The target is a DUF4288 domain-containing protein from the Terrabacteria group, or possibly one domain of it.

Target sequence: MQLNEVLKMRINNYAVKLIYRINYQKCDKLSDLISWEERVICVNASSFDDAFRKAEKFGIKYETEYENTLGETVKVRLAYTPNCYLSNLVDIEPGTEVYSSGFFDATEDEMNRLLDIMCNKKSNINA

The starting design is an 89-residue minibinder: SDDFFSKLRLSYAPYKSGDDPDTDTTITKIQDGDRTLYFRVSFHTKGFKNEESLKSFKKLLDRRREMFNKIAKAKTIDEVFDIMEKFYQ

Predicted complex (target, then binder):
Amino acid sequence: MQLNEVLKMRINNYAVKLIYRINYQKCDKLSDLISWEERVICVNASSFDDAFRKAEKFGIKYETEYENTLGETVKVRLAYTPNCYLSNLVDIEPGTEVYSSGFFDATEDEMNRLLDIMCNKKSNINA
Amino acid sequence: SDDFFSKLRLSYAPYKSGDDPDTDTTITKIQDGDRTLYFRVSFHTKGFKNEESLKSFKKLLDRRREMFNKIAKAKTIDEVFDIMEKFYQ
């Protein structure tokens, strides 16, 4: 216990962007249309690397697969964790999603263009 | 909108639960000829217990709201991408 407390001298609040790729499959046919989701979750961590690691664990935990009303298997998979921001959002339970957005029913070319935009390393959207 | 929900082509946990009054969701349909693309934005305030944190979150969203409003008026998919490229620069 004492060692662990010493190693946790500084815990900060972070907001981490998770990018999910969503595919649709009916029987053995994969749909040509792809959906994308950006989710921003809150974590508490000792560094940016620690925040990315914690957020990735939540991101994998939130992956899901289900059948929709059209009989398609919807596969929601974590694709990227492109951004992490130091935040002033305190007293939020770790792993809580505060924001999400997405584009749905994109072609592969449209999806690739969206991902290039979203995964630009120098995003100006920092907390 | 209603066709989007009836198809359920996305994971949409807050509306699927039907019990999150602190979730605000907007869906925009972009029709460009025979191409249809949907854009969804959701934000959740249920987890905020600190008023200053909530104010900071809302301020952070102001820039994204500008982008959302422009996308809602877009008439082509290329216009949507141009808006996004400018926002993420």

The binder's second strand pairs with a target strand through backbone hydrogen bonds to Val98, Ser100, Gly102 and Phe104. Its first helix lies over target Leu89, Val98 and Tyr99, and its second meets target Phe103 and the helix bearing Glu110, Arg113, Leu114 and Ile117. A loop near the binder's N-terminus reaches target Tyr66 and Leu70.

All structures and binding outcomes here are computer predictions, not measurements. Each trial mutates the binder and compares it with the baseline, the best design up to that point.

## Trial 1: Positions 4 and 87

Phenylalanine 4 to leucine alters a loop residue resting on target Phe104, and phenylalanine 87 to leucine a second-helix residue with no stable target contact. The pair leaves predicted affinity essentially unchanged. Neither leucine holds a contact, suggesting that the packing of binder Phe4 is dispensable.

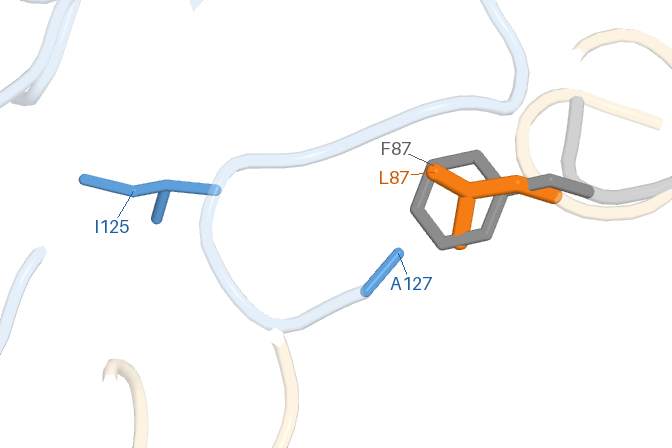
Phenylalanine 87 to leucine near target Ile125 and Ala127, with the old side chain gray, the new one orange and target residues blue. Dashes in these pictures mark polar contacts in a single prediction; only those that persist from model to model count as bonds in the text.

## Trial 2: Positions 40 and 81

Arginine 40 to valine changes a strand residue that forms a salt bridge with target Glu37 and a hydrogen bond with Ser100. Phenylalanine 81 to isoleucine changes a second-helix residue lying against target Glu110, Arg113, Leu114 and Ile117.

In the model, this form performs on a par with the baseline. Binder Val40 loses both polar contacts but keeps the backbone bond to target Gly102 and packing on Phe104, while binder Ile81 still meets target Arg113 and Leu114. Strand pairing and nonpolar contact appear sufficient here.

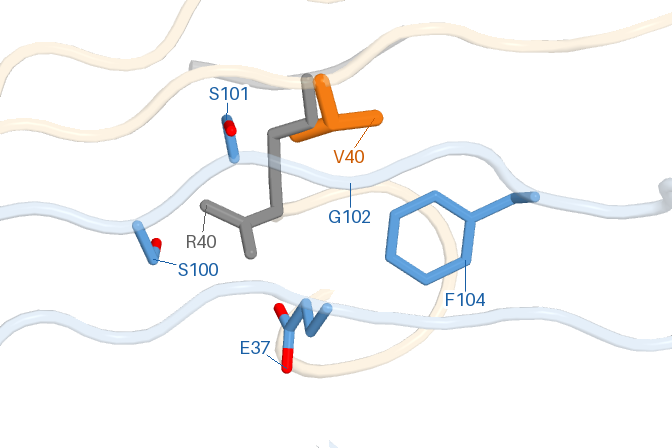
Arginine 40 to valine, with target Glu37, Ser100, Gly102 and Phe104.

## Trial 3: Positions 8 and 44

Leucine 8 to threonine affects a loop residue with no lasting target contact. Histidine 44 to lysine replaces a strand residue that hydrogen-bonds to target Glu97 and lies against Val98.

When both are introduced, predicted binding holds steady. Binder Thr8 reaches target Asn68 and Leu70. Binder Lys44 gives up target Glu97, touches Thr96 and retains the backbone bond to Val98, which may matter more than the side chain.

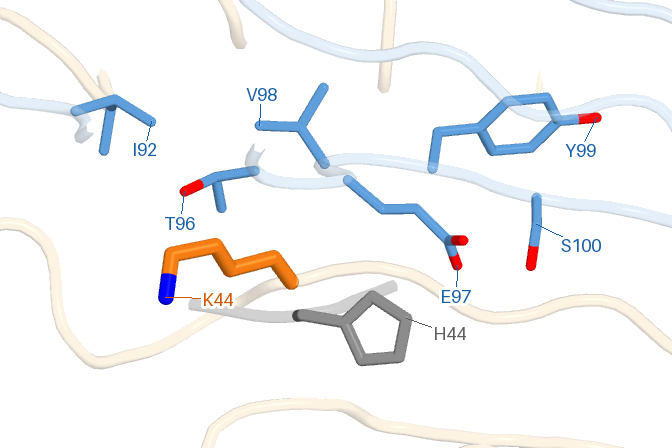
Histidine 44 to lysine, with target Thr96, Glu97 and Val98.

## Trial 4: Positions 9 and 38

Arginine 9 to lysine changes a loop residue that only grazes target Ile22, Tyr66 and Val74. Tyrosine 38 to methionine changes a strand residue whose backbone pairs with target Phe104.

Together they lower predicted affinity. Binder Lys9 engages target Tyr66, and binder Met38 keeps the pairing while leaning on target Phe104. These contacts do not explain the decline, although packing is lost elsewhere, including that of binder Val80 on target Phe103.

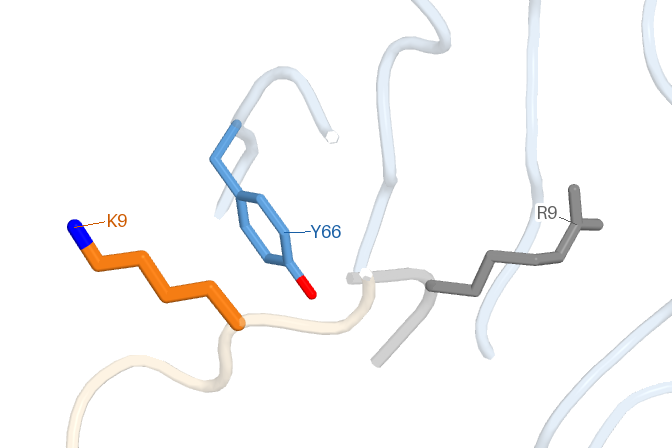
Arginine 9 to lysine beside target Tyr66, with the old binder overlaid on the new pose.

## Trial 5: Positions 81 and 88

Phenylalanine 81 to isoleucine, on the face meeting the target helix, is combined with tyrosine 88 to leucine. The tyrosine, also in the second helix, hydrogen-bonds to target Glu38 and contacts Ile117 and Met118.

This form is predicted to match the baseline. Both new side chains touch target Ile117, so aliphatic packing seems adequate. The bond to target Glu38 disappears without evident cost, as does the salt bridge from binder Glu85 to target Arg113.

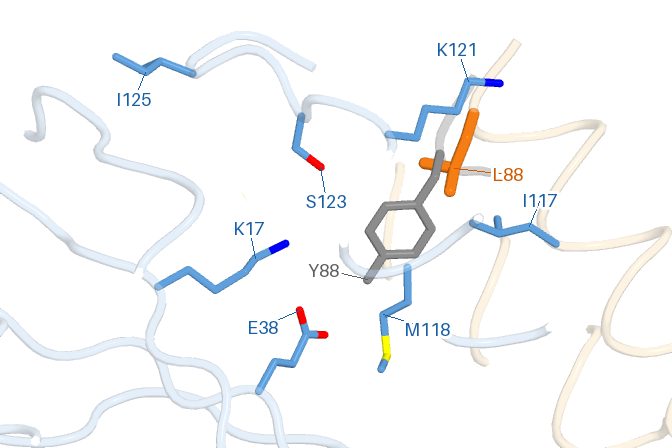
Tyrosine 88 to leucine, with target Glu38, Ile117 and Met118.

## Trial 6: Positions 57 and 85

Phenylalanine 57 to methionine replaces a first-helix ring resting on target Val98. Glutamate 85 to methionine replaces a second-helix residue that pairs with target Arg113 and touches Ile117.

With these mutations, modelled binding declines. Binder Met57 contacts target Leu89 and Val98, and binder Met85 keeps only target Ile117. A flexible chain may fill the hydrophobic patch less well than a ring. The missing salt bridge is an incomplete explanation, since trials 2 and 5 lose it without penalty.

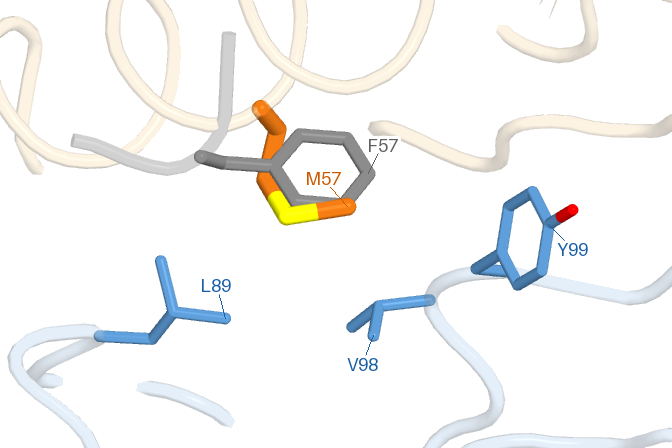
Phenylalanine 57 to methionine, with target Leu89, Val98 and Tyr99.

## Trial 7: Positions 4 and 40

Phenylalanine 4 to leucine is paired with arginine 40 to glutamine. Both original residues touch target Phe104, and the arginine also bonds to target Glu37 and Ser100.

The pair keeps computed affinity about level. Binder Leu4 again makes no stable contact, and binder Gln40, like valine, retains only target Gly102 and Phe104. A positive charge at position 40 appears unnecessary.

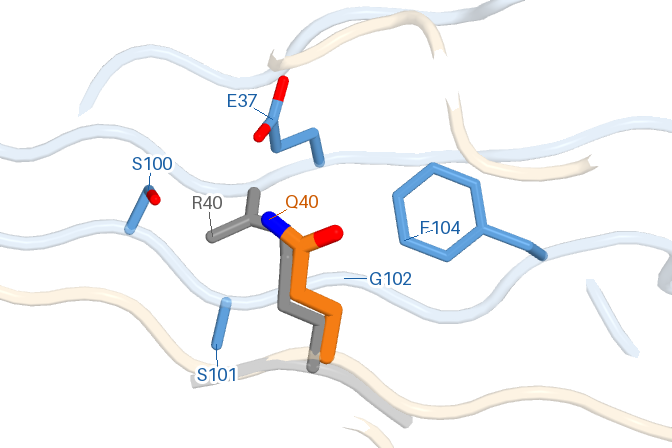
Arginine 40 to glutamine, with target Glu37, Ser100, Gly102 and Phe104.

## Trial 8: Positions 42 and 61

Serine 42 to threonine alters a strand residue whose backbone pairs with target Ser100. Leucine 61 to alanine shortens a first-helix residue lying against target Tyr99.

This form is predicted to outperform the baseline and replaces it. Binder Thr42 keeps the same pairing and binder Ala61 loses its contact, so the contacts alone do not account for the gain. Beta-branched threonine may stabilize the strand, and alanine suits a helix, but neither mutation is tested separately.

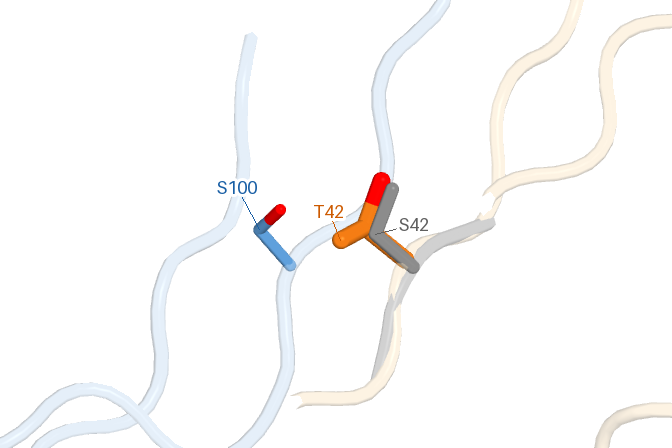
Serine 42 to threonine, opposite target Ser100.

## Trial 9: Positions 14 and 57

Proline 14 to histidine changes a loop residue without a stable target contact. Phenylalanine 57 to leucine changes a helix residue that now spans target Leu89 and Val98.

On introducing them, predicted binding weakens. Binder His14 makes no lasting contact, binder Leu57 reaches only target Val98, and binder Phe48 also loses target Leu89. Together with trial 6, this suggests a preference for a ring at 57, though removing the proline could contribute.

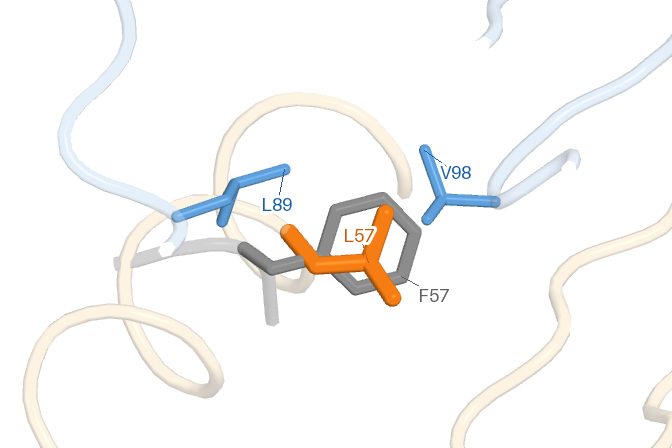
Phenylalanine 57 to leucine, with target Leu89 and Val98.

## Trial 10: Positions 38 and 81

Tyrosine 38 to glycine removes a strand side chain that now rests on target Phe104. Phenylalanine 81 to asparagine replaces the ring lying against target Glu110, Arg113, Leu114 and Ile117.

The combination sharply lowers predicted affinity, and the binder cannot be placed reliably on the target. Glycine tends to destabilize strands, and polar asparagine is ill suited to target Leu114 and Ile117. Either could be responsible.

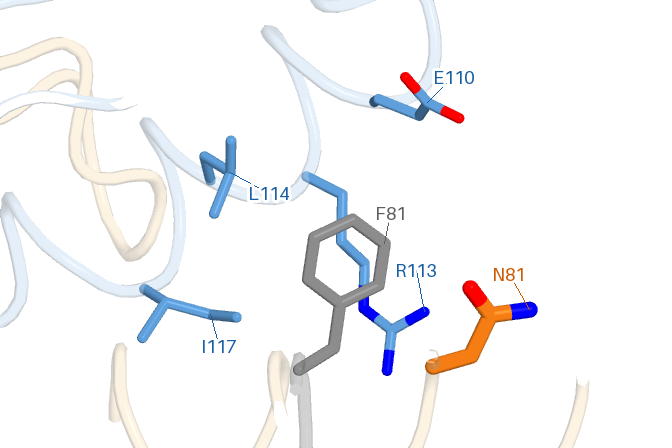
Phenylalanine 81 to asparagine, overlaid on the earlier design's pose, with target Glu110, Arg113, Leu114 and Ile117.

## Trial 11: Positions 6 and 12

Serine 6 to phenylalanine and tyrosine 12 to asparagine both fall in the N-terminal loop, where the serine touches target Thr69 and the tyrosine brushes target Arg39.

The modelled variant performs worse than the baseline. Binder Phe6 settles on target Phe104, and binder Asn12 bonds to the backbone of target Glu67. The loop appears to shift, perhaps at the expense of other contacts, since binder Leu37 loses target Phe103 and binder Ser53 loses target Asn88.

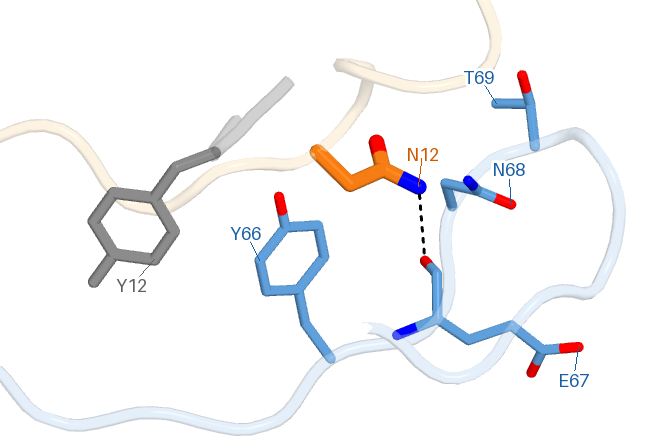
Tyrosine 12 to asparagine near target Tyr66, Glu67, Asn68 and Thr69, with the old binder overlaid on the new pose.

## Trial 12: Positions 37 and 50

Leucine 37 to lysine changes a strand residue packed against target Phe103 and Ala106. Asparagine 50 to serine shortens a loop residue touching target Val90.

With both in place, predicted binding falls. Binder Lys37 keeps target Phe103 and forms a salt bridge with Glu110, while binder Ser50 loses its contact. The new ion pair may not repay placing a charge against a hydrophobic surface, and binder Asp32 now sits near the like-charged target Glu110.

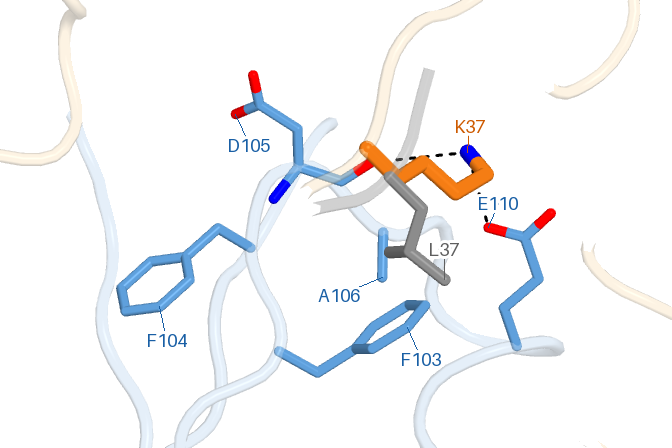
Leucine 37 to lysine, with target Phe103, Ala106 and Glu110.

## Trial 13: Positions 49 and 53

Lysine 49 to asparagine alters a loop residue barely reaching target Asp91. Serine 53 to leucine replaces a first-helix residue that hydrogen-bonds to the backbone of target Asn88 and Val90.

These mutations reduce computed affinity. Binder Asn49 remains marginal, and binder Leu53 lies against target Asn88 and Leu89 without the hydrogen bonds. Binder Asn50 and Ser56 also lose contacts, suggesting that leucine is too bulky beside this target loop.

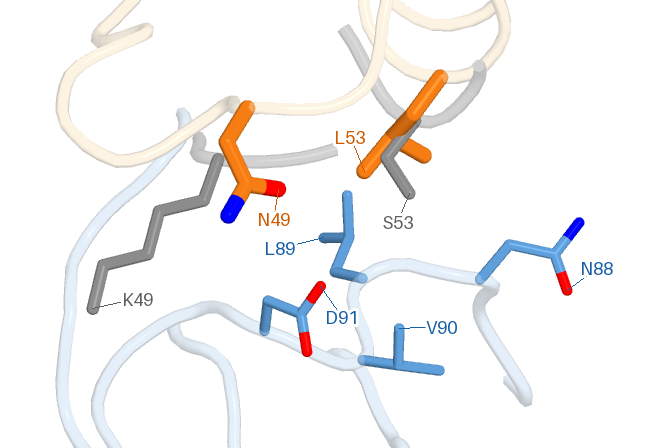
Serine 53 to leucine and lysine 49 to asparagine, with target Asn88, Leu89, Val90 and Asp91.

## Trial 14: Positions 12 and 81

Tyrosine 12 to proline changes the loop residue skimming target Arg39, and phenylalanine 81 to leucine the ring set against the target helix.

This form is expected to bind about as well as the baseline. Binder Pro12 meets target Tyr66, and binder Leu81 retains target Arg113, Leu114 and Ile117. As with isoleucine, hydrophobic bulk at 81 seems to suffice without a ring.

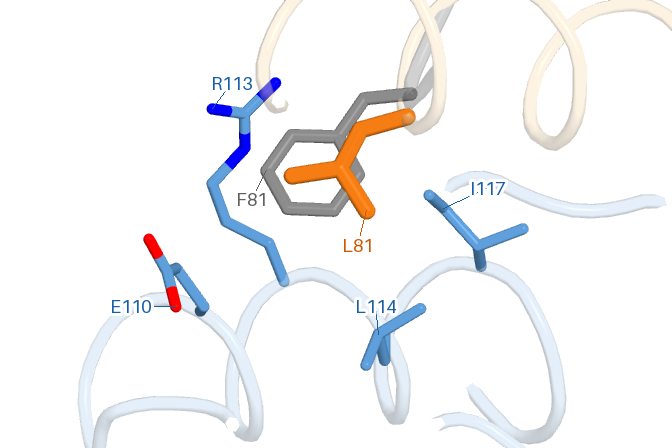
Phenylalanine 81 to leucine, with target Glu110, Arg113, Leu114 and Ile117.

## Trial 15: Positions 12 and 44

Tyrosine 12 to phenylalanine removes a hydroxyl from the residue near target Arg39. Histidine 44 to phenylalanine replaces the strand residue bonded to target Glu97 and Val98.

When they are introduced, modelled binding barely moves. Binder Phe12 touches target Phe104, and binder Phe44 covers target Glu97, Val98 and Tyr99 while keeping its backbone pairing. The histidine's side-chain hydrogen bond again appears replaceable.

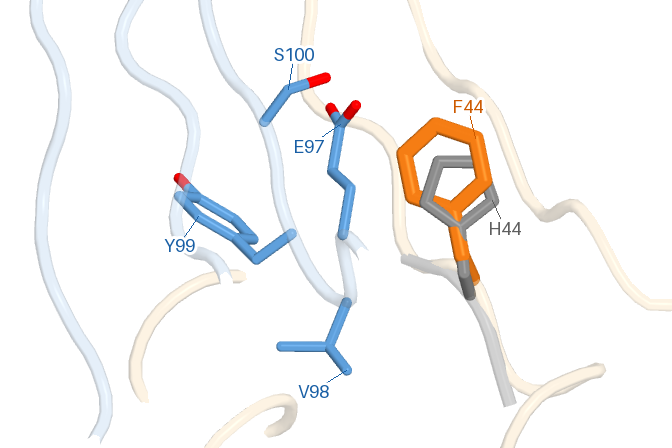
Histidine 44 to phenylalanine, with target Glu97, Val98 and Tyr99.

## Trial 16: Positions 60 and 64

Leucine 60 to valine and arginine 64 to phenylalanine both lie in the first helix. The leucine has no steady target contact, whereas the arginine forms a salt bridge with target Glu38 and hydrogen bonds with Tyr99 and the Asn126 backbone.

The pair leaves predicted affinity much the same. Both new residues reach target Ile125, and binder Phe64 also rests on target Tyr99. Nonpolar packing may offset the lost polar bonds.

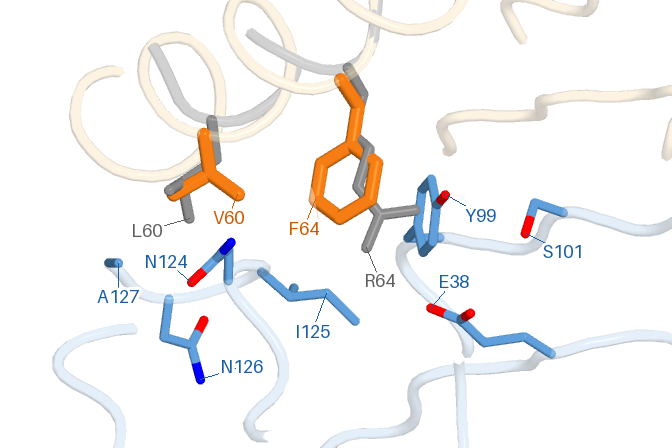
Arginine 64 to phenylalanine and leucine 60 to valine, with target Glu38, Tyr99, Ile125 and Asn126.

## Trial 17: Positions 35 and 60

Arginine 35 to glutamine changes a strand residue that bonds to the backbone of target Asp105, touches Thr107 and forms a salt bridge with Glu110. Leucine 60 to phenylalanine enlarges a helix residue that holds no target contact.

In the prediction, this form performs better and becomes the baseline. Binder Gln35 hydrogen-bonds to target Glu110, and binder Phe60 packs against target Tyr99, Asn124 and Ile125. The ring plausibly links the target's strand and tail, though its effect cannot be separated from the glutamine's.

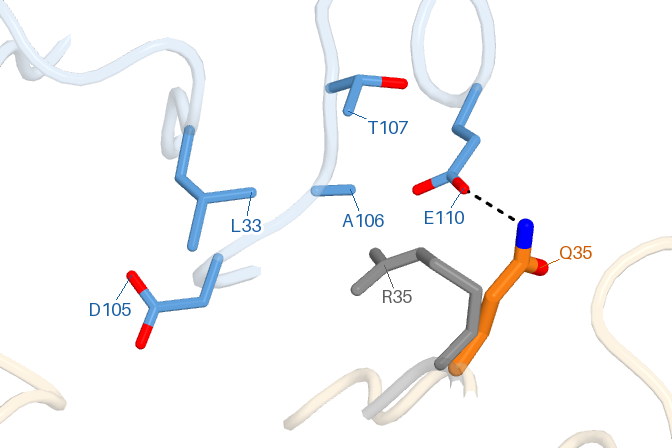
Arginine 35 to glutamine, with target Asp105, Thr107 and Glu110.

## Trial 18: Positions 13 and 85

Alanine 13 to tyrosine enlarges a loop residue with no stable target contact. Glutamate 85 to serine shortens the helix residue engaging target Arg113 and Ile117.

With these added, predicted binding declines. Binder Tyr13 finds no partner, binder Ser85 scarcely reaches target Ile117, and binder Asp82 also loses its salt bridge to target Arg113. Weaker charge complementarity is a possible cause, consistent with trial 6, though the tyrosine may contribute.

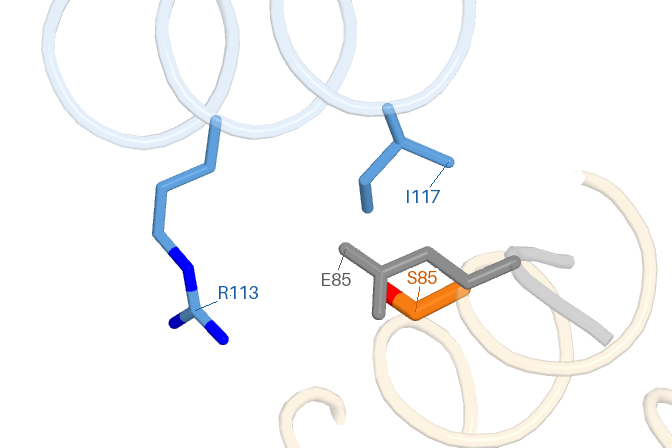
Glutamate 85 to serine, with target Arg113 and Ile117.

## The best design and the target's preferences

The best design comes from trial 17 and carries serine 42 to threonine, leucine 61 to alanine, arginine 35 to glutamine and leucine 60 to phenylalanine. Its interface is modelled with confidence, and it is predicted to bind better than the starting design.

Final sequence: SDDFFSKLRLSYAPYKSGDDPDTDTTITKIQDGDQTLYFRVTFHTKGFKNEESLKSFKKFADRRREMFNKIAKAKTIDEVFDIMEKFYQ

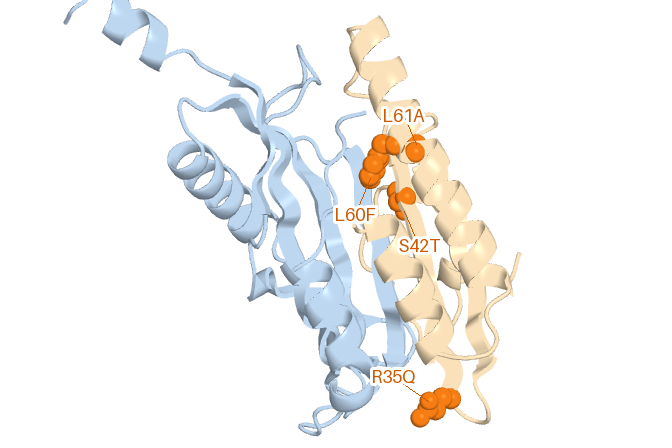
The final complex, with the target pale blue, the binder pale orange and side chains that differ from the start as orange spheres.

Because every trial pairs two mutations, preferences at single positions remain inferences. The predictions favor a binder strand paired through positions 38, 40, 42 and 44 with target Phe104, Gly102, Ser100 and Val98. Side chains at 40 and 44 can vary, while tyrosine at 38 and threonine at 42 are preferred.

Around that strand, they favor hydrophobic binder residues: leucine at 37 against target Phe103, phenylalanine at 57 against target Leu89 and Val98, phenylalanine at 60 against target Tyr99 and Ile125 with alanine beside it at 61, and phenylalanine, leucine or isoleucine at 81 against the target helix. The favored polar residues are serine at 53 for the target's loop backbone, glutamine at 35 for target Glu110, and glutamate at 85, with neighboring aspartates, for target Arg113.

The predictions argue most strongly against combining glycine at 38 with asparagine at 81. They also disfavor designs with a charge at 37, bulk at 53, no ring at 57 or no acid at 85, and extra contacts from the binder's N-terminal loop bring no predicted gain.